# Nanobody replacements against a secretion system sorting domain protein

The target is a secretion system C-terminal sorting domain-containing protein from the Bacteroidota/Chlorobiota group.

Target sequence: MKKLFFFICLLSLSSVSFSQKKESNKNFEVYPNPAIDYLNIKFDGKSNIMNKSFSVHSLIGNKVDITTENLSENTIRISLRDLNSGFYFLSLTDKSTERREIVKFLKIN

Starting nanobody, numbered sequentially along the chain: EVQLVESGGGLVQPGRSLTLSCAASGSNFEFYIYGWYRQAPGKQRELVAAIWLKKTVYADSVKGRFTISRDNAKNSIYLQMNSLRPEDTALYYCAREGYEPGGMDYWGQGTQVTVSS

Predicted complex (target, then binder):
Amino acid sequence: MKKLFFFICLLSLSSVSFSQKKESNKNFEVYPNPAIDYLNIKFDGKSNIMNKSFSVHSLIGNKVDITTENLSENTIRISLRDLNSGFYFLSLTDKSTERREIVKFLKIN
Amino acid sequence: EVQLVESGGGLVQPGRSLTLSCAASGSNFEFYIYGWYRQAPGKQRELVAAIWLKKTVYADSVKGRFTISRDNAKNSIYLQMNSLRPEDTALYYCAREGYEPGGMDYWGQGTQVTVSS
């Protein structure tokens, strides 16, 4: 019983530790935040952007339709024009490693 | 396990104020997005306000009248509702983002706010 509760608490702490992973180790930047019409994802020069997949979810959990555009060899732009103001989740998945990163952002009008 | 408990609802006259509170259980309170939602009879649930770190968002219908805030020491979220109108009558819910990407997964039972003469 107590070992199970401890394991559950550890899982919660692991979650939070994962959430608290500081930005210094990321190989990409997401801006602006707050965002109005677009969100940019800029990768460092060693990243293969064709090996990335992206999704955006609303605060109530709905996956939203997004369009993307390559601004440069290392920068992708996501259009936010059709989104309501609010908080959103950007999910970035590396297709080869299946590693997923989550970035929260605020959309304003 | 995350539990959210709302309080502070009641019957009030138009133009008066109420403060709703939401006590959140669990660790790491500071990292999550919290929101207040409301649902009037016959209507869909709508976002009223949300808070994450120092960022807030408000529904247009409540901007300038309602203020969301939080107290990290008490693991609590508040909704200060000023200049209440009959159309603010609804069941008010506190909600928290889920562990996985995409949405509010944790909801309280709600607290009723009724604005009527």
């Amino acid at each position: 019983m107590k070992k199970l509760f401890f394991f559950i608490c550890l899982l919660s702490l692991s979650s939070v530790s994962f959430s608290q992973k500081k930005e210094s180790n990321k190989n990409f930047e997401v801006y602006p935040n707050p965002a109005i019409d677009y969100l940019n994802i800029k990768f460092d020069g060693k990243s293969n952007i064709m090996n990335k997949s992206f999704s955006v979810h609303s605060l109530i959990g709905n996956k939203v339709d997004i369009t993307t555009e390559n601004l440069s060899e290392n920068t992708i732009r996501i259009s936010l024009r059709d989104l309501n103001s609010g908080f959103y989740f950007l999910s970035l998945t590396d297709k080869s490693t299946e590693r997923r990163e989550i970035v929260k952002f605020l959309k304003i009008n | 396990e995350v539990q959210l408990v709302e309080s502070g609802g009641g019957l009030v006259q138009p133009g008066r104020s109420l403060t709703l509170s939401c006590a959140a259980s669990g660790s790491n309170f500071e990292f999550y997005i919290y929101g207040w939602y409301r649902q009037a009879p016959g209507k869909q649930r709508e976002l009223v306000a949300a808070i994450w770190l120092k960022k807030t968002v408000y529904a247009d219908s409540v901007k300038g009248r309602f203020t969301i805030s939080r107290d990290n020491a008490k693991n609590s979220i508040y909704l200060q509702m000023n200049s209440l109108r009959p159309e603010d009558t609804a069941l008010y819910y506190c909600a928290r983002e889920g562990y996985e990407p995409g949405g509010m997964d944790y909801w309280g039972q709600g607290t009723q706010v009724t604005v009527s003469s």

All structures and outcomes here are computed predictions rather than measurements.

## M104W

Q: Relative to the starting design, is the M104W candidate predicted to be a tighter or a looser binder?

A: Tighter, and it becomes the running best. In CDR3, M104 rests against target L59 and shares a backbone hydrogen bond with it. Tryptophan also lies against L59 and bonds to its backbone, but the pose shifts. Binder L47 gains target L59, and binder P101 trades target R100 for H57, while binder Y37 and E97 stop packing against target I60 and F89, respectively. No single contact clearly explains the gain.

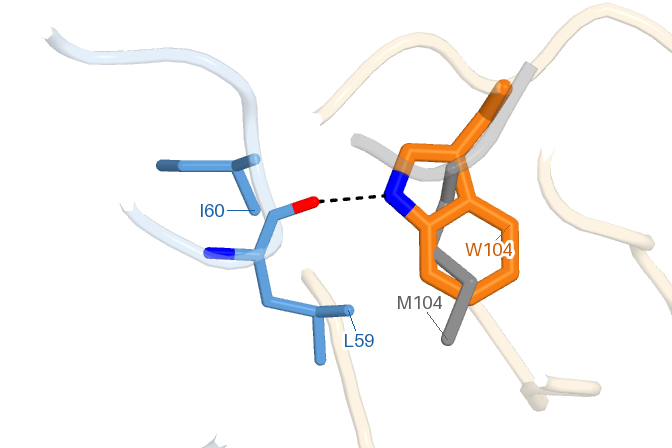
M104W beside target L59 and I60, with the old side chain gray, the new one orange and target residues blue. In every panel, a dashed line is a polar contact in that particular model; some don't hold up in repeat predictions, and the text doesn't count them.

## T56I and E97D

Q: What happens to predicted binding if we go with T56I and E97D?

A: It gets much weaker, and the candidate cannot be placed reliably. In the running best, CDR2 residue T56 only grazes target F87, while CDR3 residue E97 forms a salt bridge with target K104. The shorter aspartate may struggle to reach that lysine, but either replacement could be responsible.

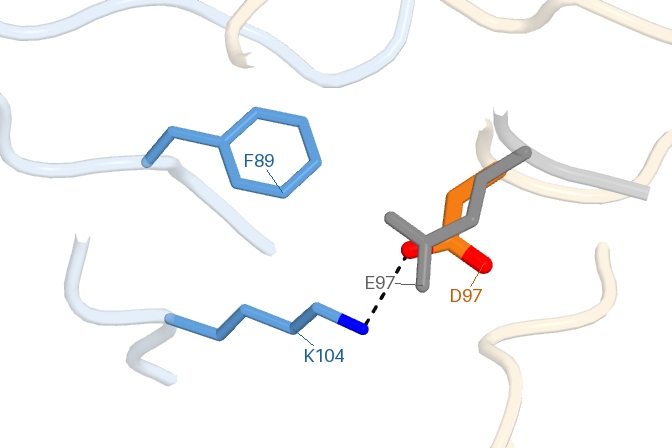
E97D with target F89 and K104.

## P101M

Q: Is P101M expected to be affinity-enhancing or affinity-reducing?

A: Expected to be reducing. P101 in CDR3 meets target H57, F89 and I102. Methionine keeps these and adds target S91, but the pose moves and binder L47 leaves target L59. Proline's rigid ring may support a loop shape that matters more than extra reach.

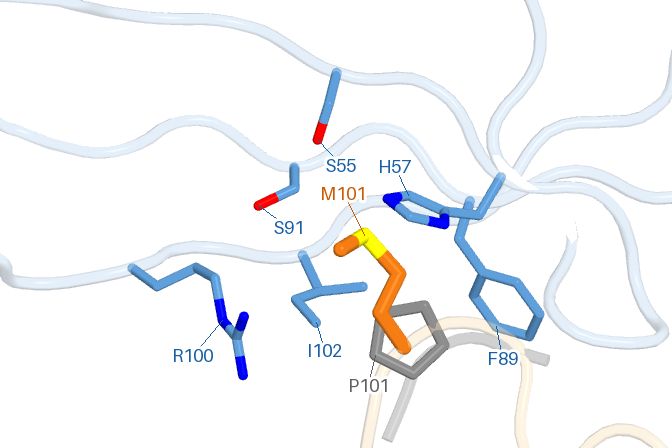
P101M among target H57, F89, S91 and I102.

## W52Y

Q: If you try W52Y, what outcome for binding would you anticipate?

A: A large predicted decline. W52 in CDR2 lies against target F87 and K104, whereas the tyrosine candidate has no dependable placement. Tryptophan's broad ring system suits both a phenyl ring and lysine's hydrocarbon stem, and tyrosine probably covers them less well.

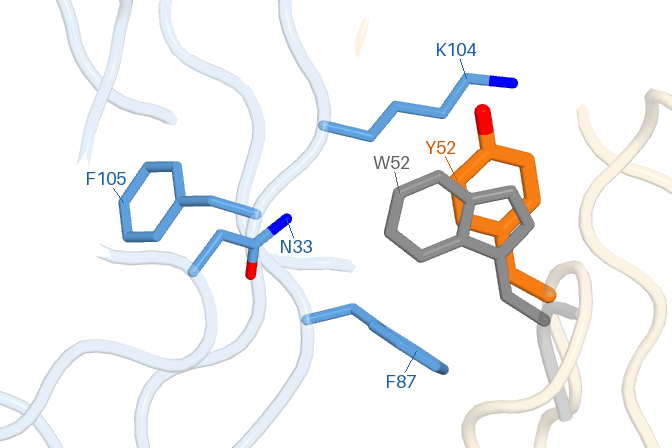
W52Y with target N33, F87, K104 and F105.

## I33F

Q: Relative to the running best, is I33F modelled as a tighter or a looser binder?

A: Far looser. I33 in CDR1 nestles among target L59, F89 and K104. With phenylalanine, no convincing arrangement emerges. Both side chains are hydrophobic, so the likely trouble is fitting a larger, flat ring into this space.

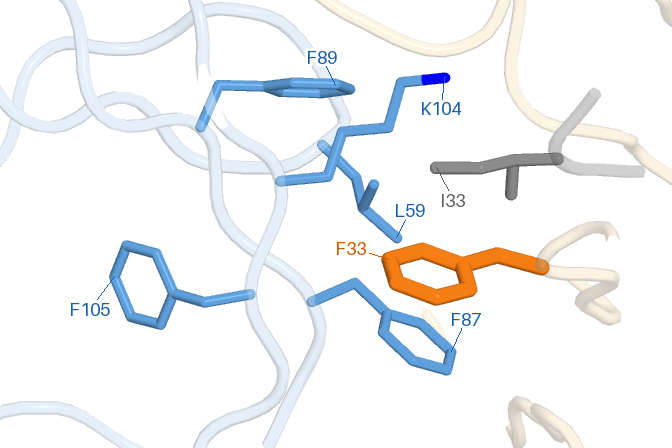
I33F among target L59, F87, F89 and K104.

## W52L

Q: What happens to modelled binding with W52L?

A: It weakens sharply. Binder W52 covers target F87 and K104, while the leucine candidate's position is too uncertain to assign contacts. Together with the tyrosine result, this suggests that the site needs tryptophan's size and shape, beyond an oily or aromatic surface.

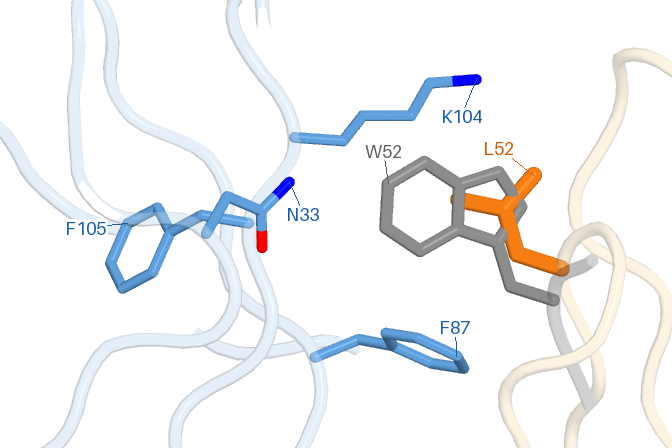
W52L near target N33, F87, K104 and F105.

## I33L and G102R

Q: Are I33L and G102R together expected to enhance or reduce affinity?

A: Expected to reduce it greatly, leaving no trustworthy pose. Leucine changes the branching where binder I33 meets target L59, F89 and K104. Arginine adds bulk and charge where G102 of CDR3 skims target S58 through G61 and F89. Either could spoil the fit, and this candidate cannot separate them.

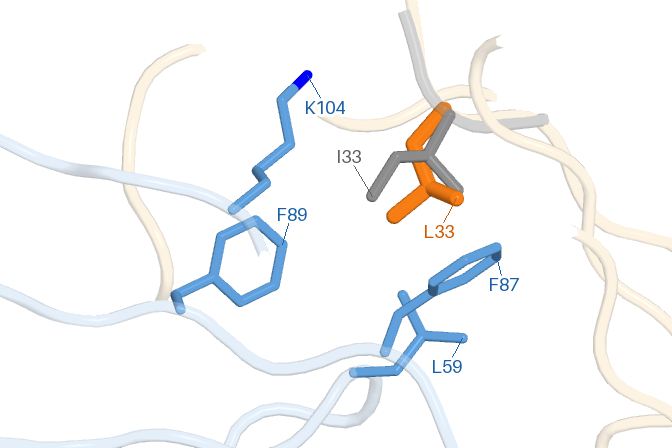
I33L, with the variant laid onto the earlier design's pose, beside target L59, F87, F89 and K104.

## E100R

Q: What would you anticipate for binding after E100R?

A: A predicted decline. Binder E100 in CDR3 forms a salt bridge with target R100, which happens to share its number. The new arginine makes no lasting contact with the target. Placing a positive charge near another plausibly causes repulsion, so this result does not tell us what the bridge itself is worth.

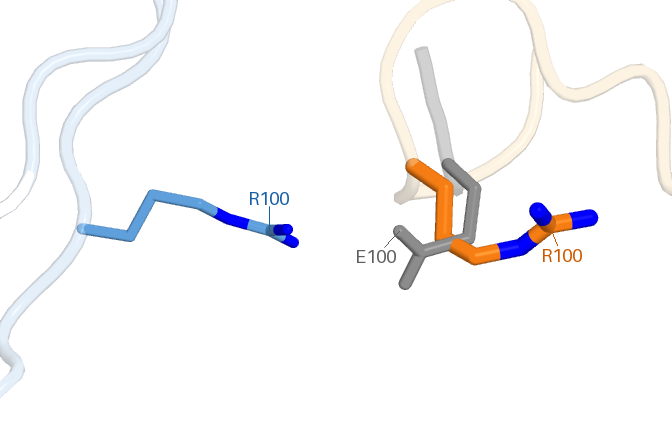
The binder's E100R replacement beside target R100.

## A50M and W52E

Q: Is the candidate with A50M and W52E predicted to bind more tightly or more loosely than the running best?

A: Much more loosely, with its placement unresolved. In CDR2, A50 sits against target F87, and W52 against F87 and K104. Methionine may crowd the phenyl ring, and glutamate, although opposite in charge to the lysine, gives up the aromatic surface. The loss cannot be assigned to either alone.

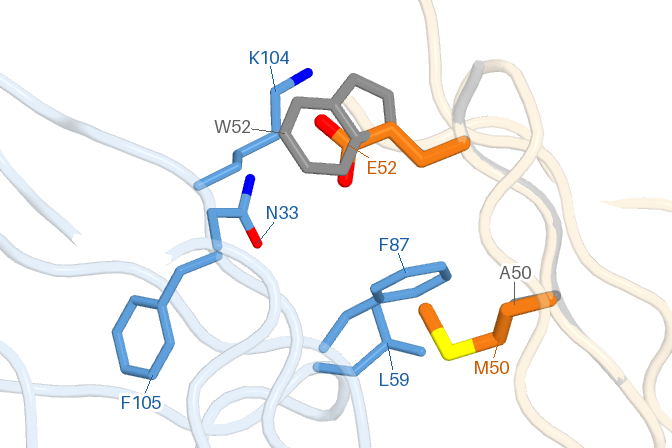
A50M and W52E, with the variant laid onto the earlier design's pose, near target L59, F87 and K104.

## V57Y

Q: What happens to computed binding if we choose V57Y?

A: It gets much weaker. V57 in CDR2 fits against target G86 and F87, and the tyrosine candidate finds no reliable pose. Glycine lets a neighbour approach the target's backbone closely, which probably leaves room for valine but little for a large ring.

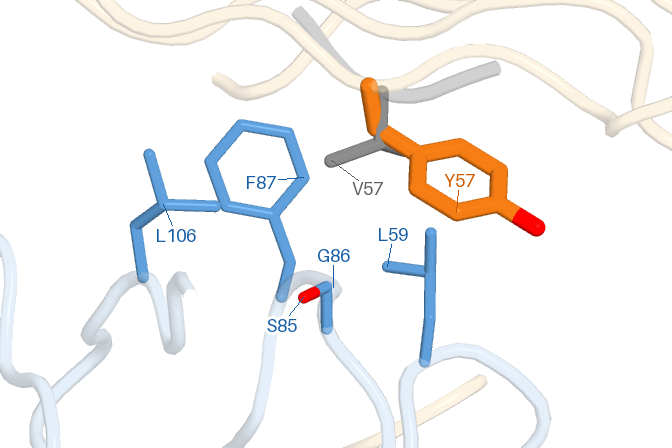
V57Y beside target S85, G86 and F87.

## K55W and W104M

Q: Is the pair K55W and W104M expected to be affinity-enhancing or affinity-reducing?

A: Expected to be enhancing, and both replacements enter the running best. In CDR2, W55 meets target P34, F87 and L106, as lysine does, but a broad uncharged ring plausibly suits this hydrophobic patch better. Binder M104 keeps contact with target L59 and restores the backbone-to-backbone hydrogen bond. As the pose shifts, binder E97 settles against target F89 and K104, and binder P101 trades target H57 and F89 for R100.

This candidate differs from the start only by K55W, yet outranks M104W, which itself beats the start. K55W is therefore favorable on its own in these predictions.

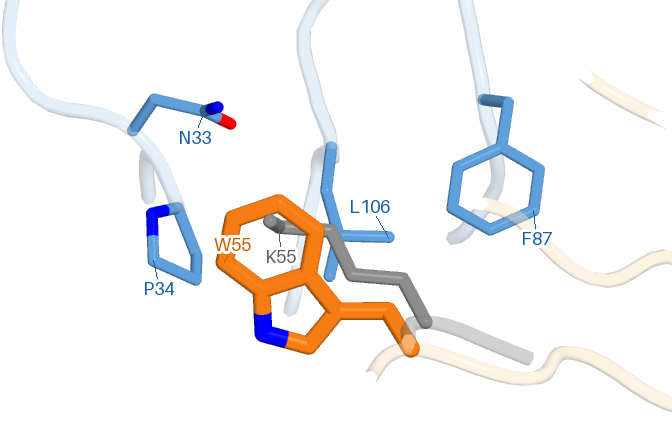
K55W with target N33, P34, F87 and L106.

## N28H

Q: If you try N28H, what outcome for binding would you expect?

A: Essentially no predicted change, so the running best keeps N28. Neither asparagine nor histidine at this CDR1 position engages the target consistently, which fits the neutral result.

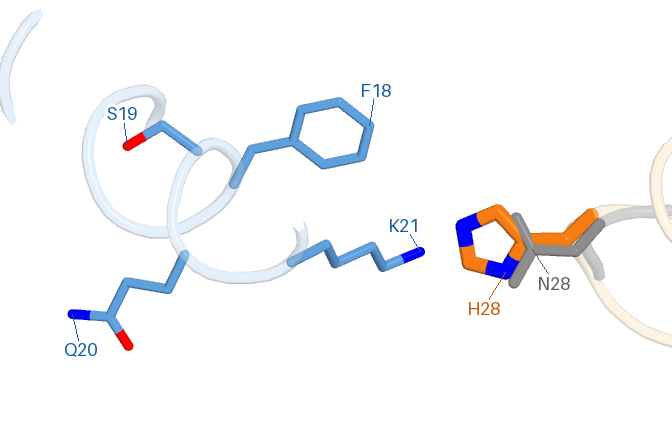
N28H with target F18, S19, Q20 and K21.

## W52Y in the W55 background

Q: Relative to the running best, which now carries W55, is W52Y predicted to bind more tightly or more loosely?

A: More loosely. Binder W52 now reaches target N33 and F105 as well as F87 and K104. Tyrosine retains only F87 and K104, and binder P101 also loses target I102. The penalty is milder than before, but the smaller ring again appears to cover too little.

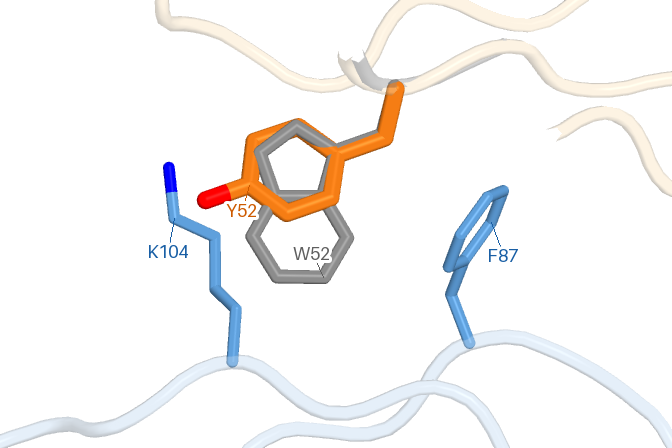
W52Y, with the old binder laid onto the new pose, beside target F87 and K104.

## E97M

Q: What happens to predicted binding if we go with E97M?

A: It gets weaker. Binder E97 lies along target F89 and K104 and pairs with the lysine's charge. Methionine instead contacts target L59, which binder M104 no longer packs against. The site seems to favor a negative charge with enough reach, a reading consistent with the earlier candidate containing E97D.

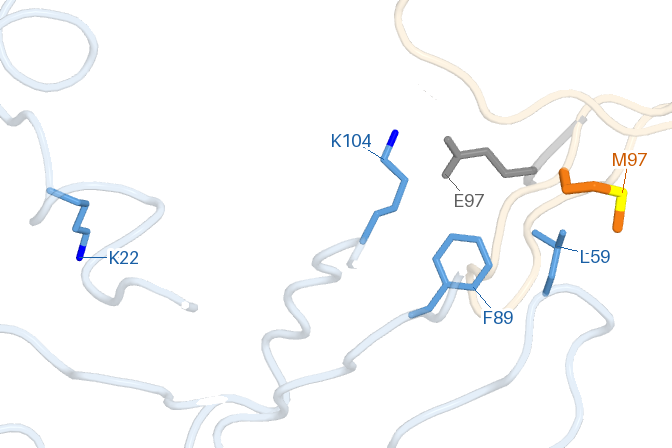
E97M with target K22, L59, F89 and K104.

## W52L and W55I

Q: Are W52L and W55I together expected to raise or lower affinity?

A: Expected to lower it greatly, with no credible bound arrangement. Binder W52 spans target N33, F87, K104 and F105, while W55 covers target P34, F87 and L106. Smaller aliphatic side chains probably cannot fill that area, although this pair does not reveal the separate cost of W55I.

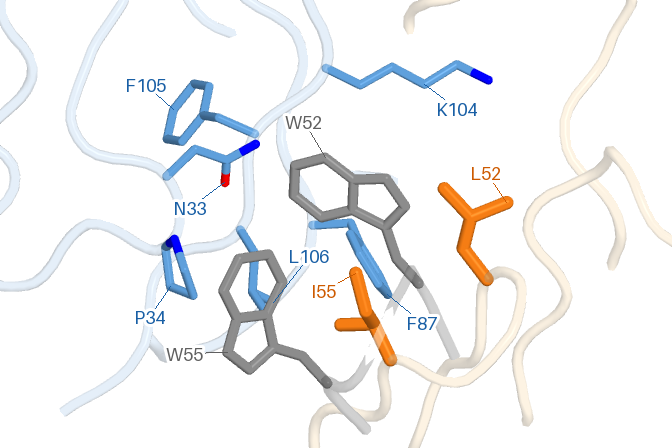
W52L and W55I with target N33, P34, F87, K104, F105 and L106.

## W52L in the W55 background

Q: What would you anticipate for binding from W52L alone, with W55 retained?

A: A steep predicted decline. Leucine still touches target F87 but loses tryptophan's contacts with target N33, K104 and F105. Binder W55 apparently cannot compensate, and W52L alone suffices for a large loss.

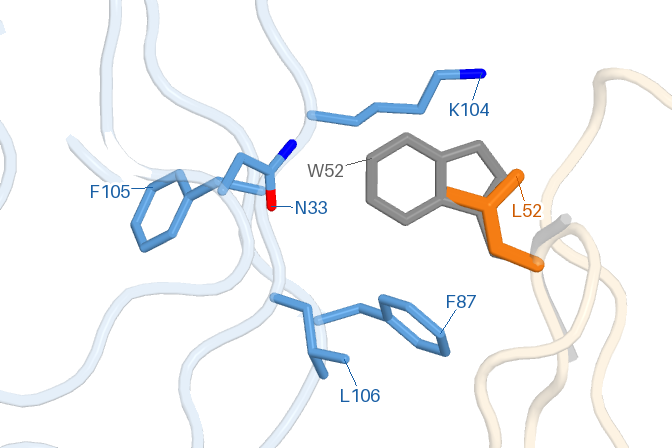
W52L among target N33, F87, K104, F105 and L106.

## W52Y and W55Y

Q: Compared with the running best, is the candidate with W52Y and W55Y modelled as tighter or looser?

A: Far looser. Binder Y52 keeps target F87 and K104 but gives up N33 and F105, while binder Y55 retains target P34, F87 and L106. W52Y alone costs less in this background, suggesting that W55Y adds a penalty, though its unchanged partners do not explain why.

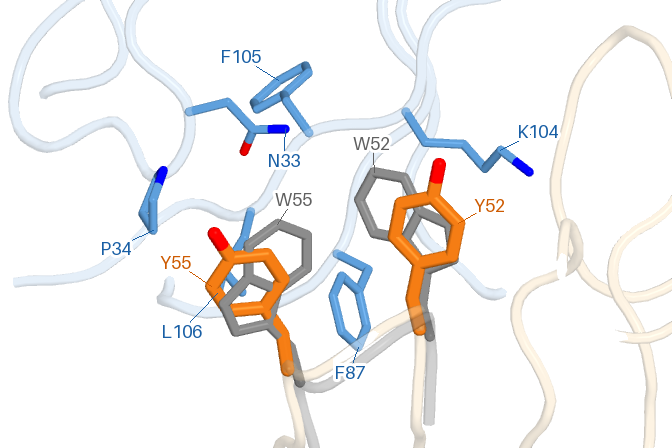
W52Y and W55Y with target N33, P34, F87, K104, F105 and L106.

## E100S

Q: What happens to computed binding with E100S?

A: It improves, and this candidate becomes the running best. Serine gives up the salt bridge to target R100 and only brushes target I102. Elsewhere, binder P101 gains a backbone hydrogen bond to target H57, and binder M104 reaches target F89. A small neutral residue may let CDR3 settle more favorably, without the bulk or likely repulsion of arginine.

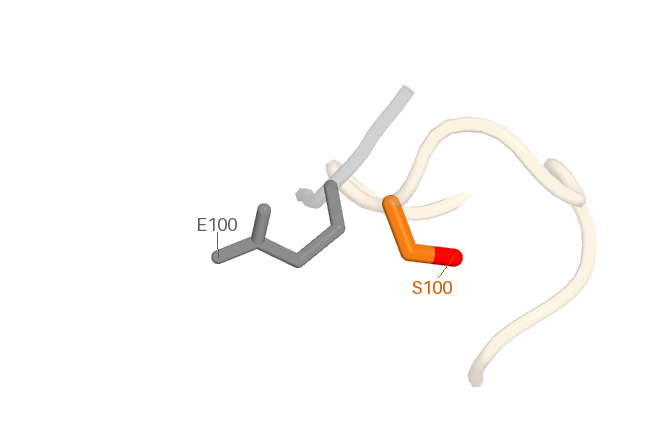
E100S, with the old binder laid onto the new pose and no target residue close enough to be drawn.

## The overall best design

The best design carries K55W and E100S. It ranks far above the start, and its interface is predicted with confidence.

Final sequence: EVQLVESGGGLVQPGRSLTLSCAASGSNFEFYIYGWYRQAPGKQRELVAAIWLKWTVYADSVKGRFTISRDNAKNSIYLQMNSLRPEDTALYYCAREGYSPGGMDYWGQGTQVTVSS

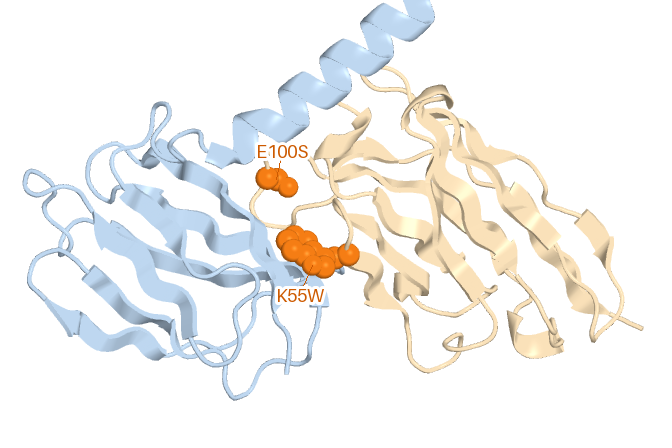
The whole final complex, with the target pale blue, the binder pale orange and the side chains changed by K55W and E100S as orange spheres.

## What this target wants from a binder

The predictions favor broad aromatic coverage around target F87. Tryptophan is preferred at binder 52, extending toward target K104 and F105, and at binder 55, over target P34 and L106. Compact hydrophobic residues complete the fit: binder A50 and V57 beside target F87, and binder I33 among target L59, F87, F89 and K104.

Target K104 also takes a salt bridge from binder E97 and a hydrogen bond from the backbone of binder F31. Binder Y37, L47 and M104 gather around target L59. In CDR3, the predictions favor glutamate at 97, a small neutral serine at 100 and proline at 101. Salt bridges thus appear unequal: the one to target K104 seems worth keeping, while the one to target R100 is dispensable.

On the binder, the predictions argue against shrinking the tryptophans, placing large rings at 33 or 57, removing the charge at 97, putting arginine at 100, or exchanging proline 101 for flexible methionine.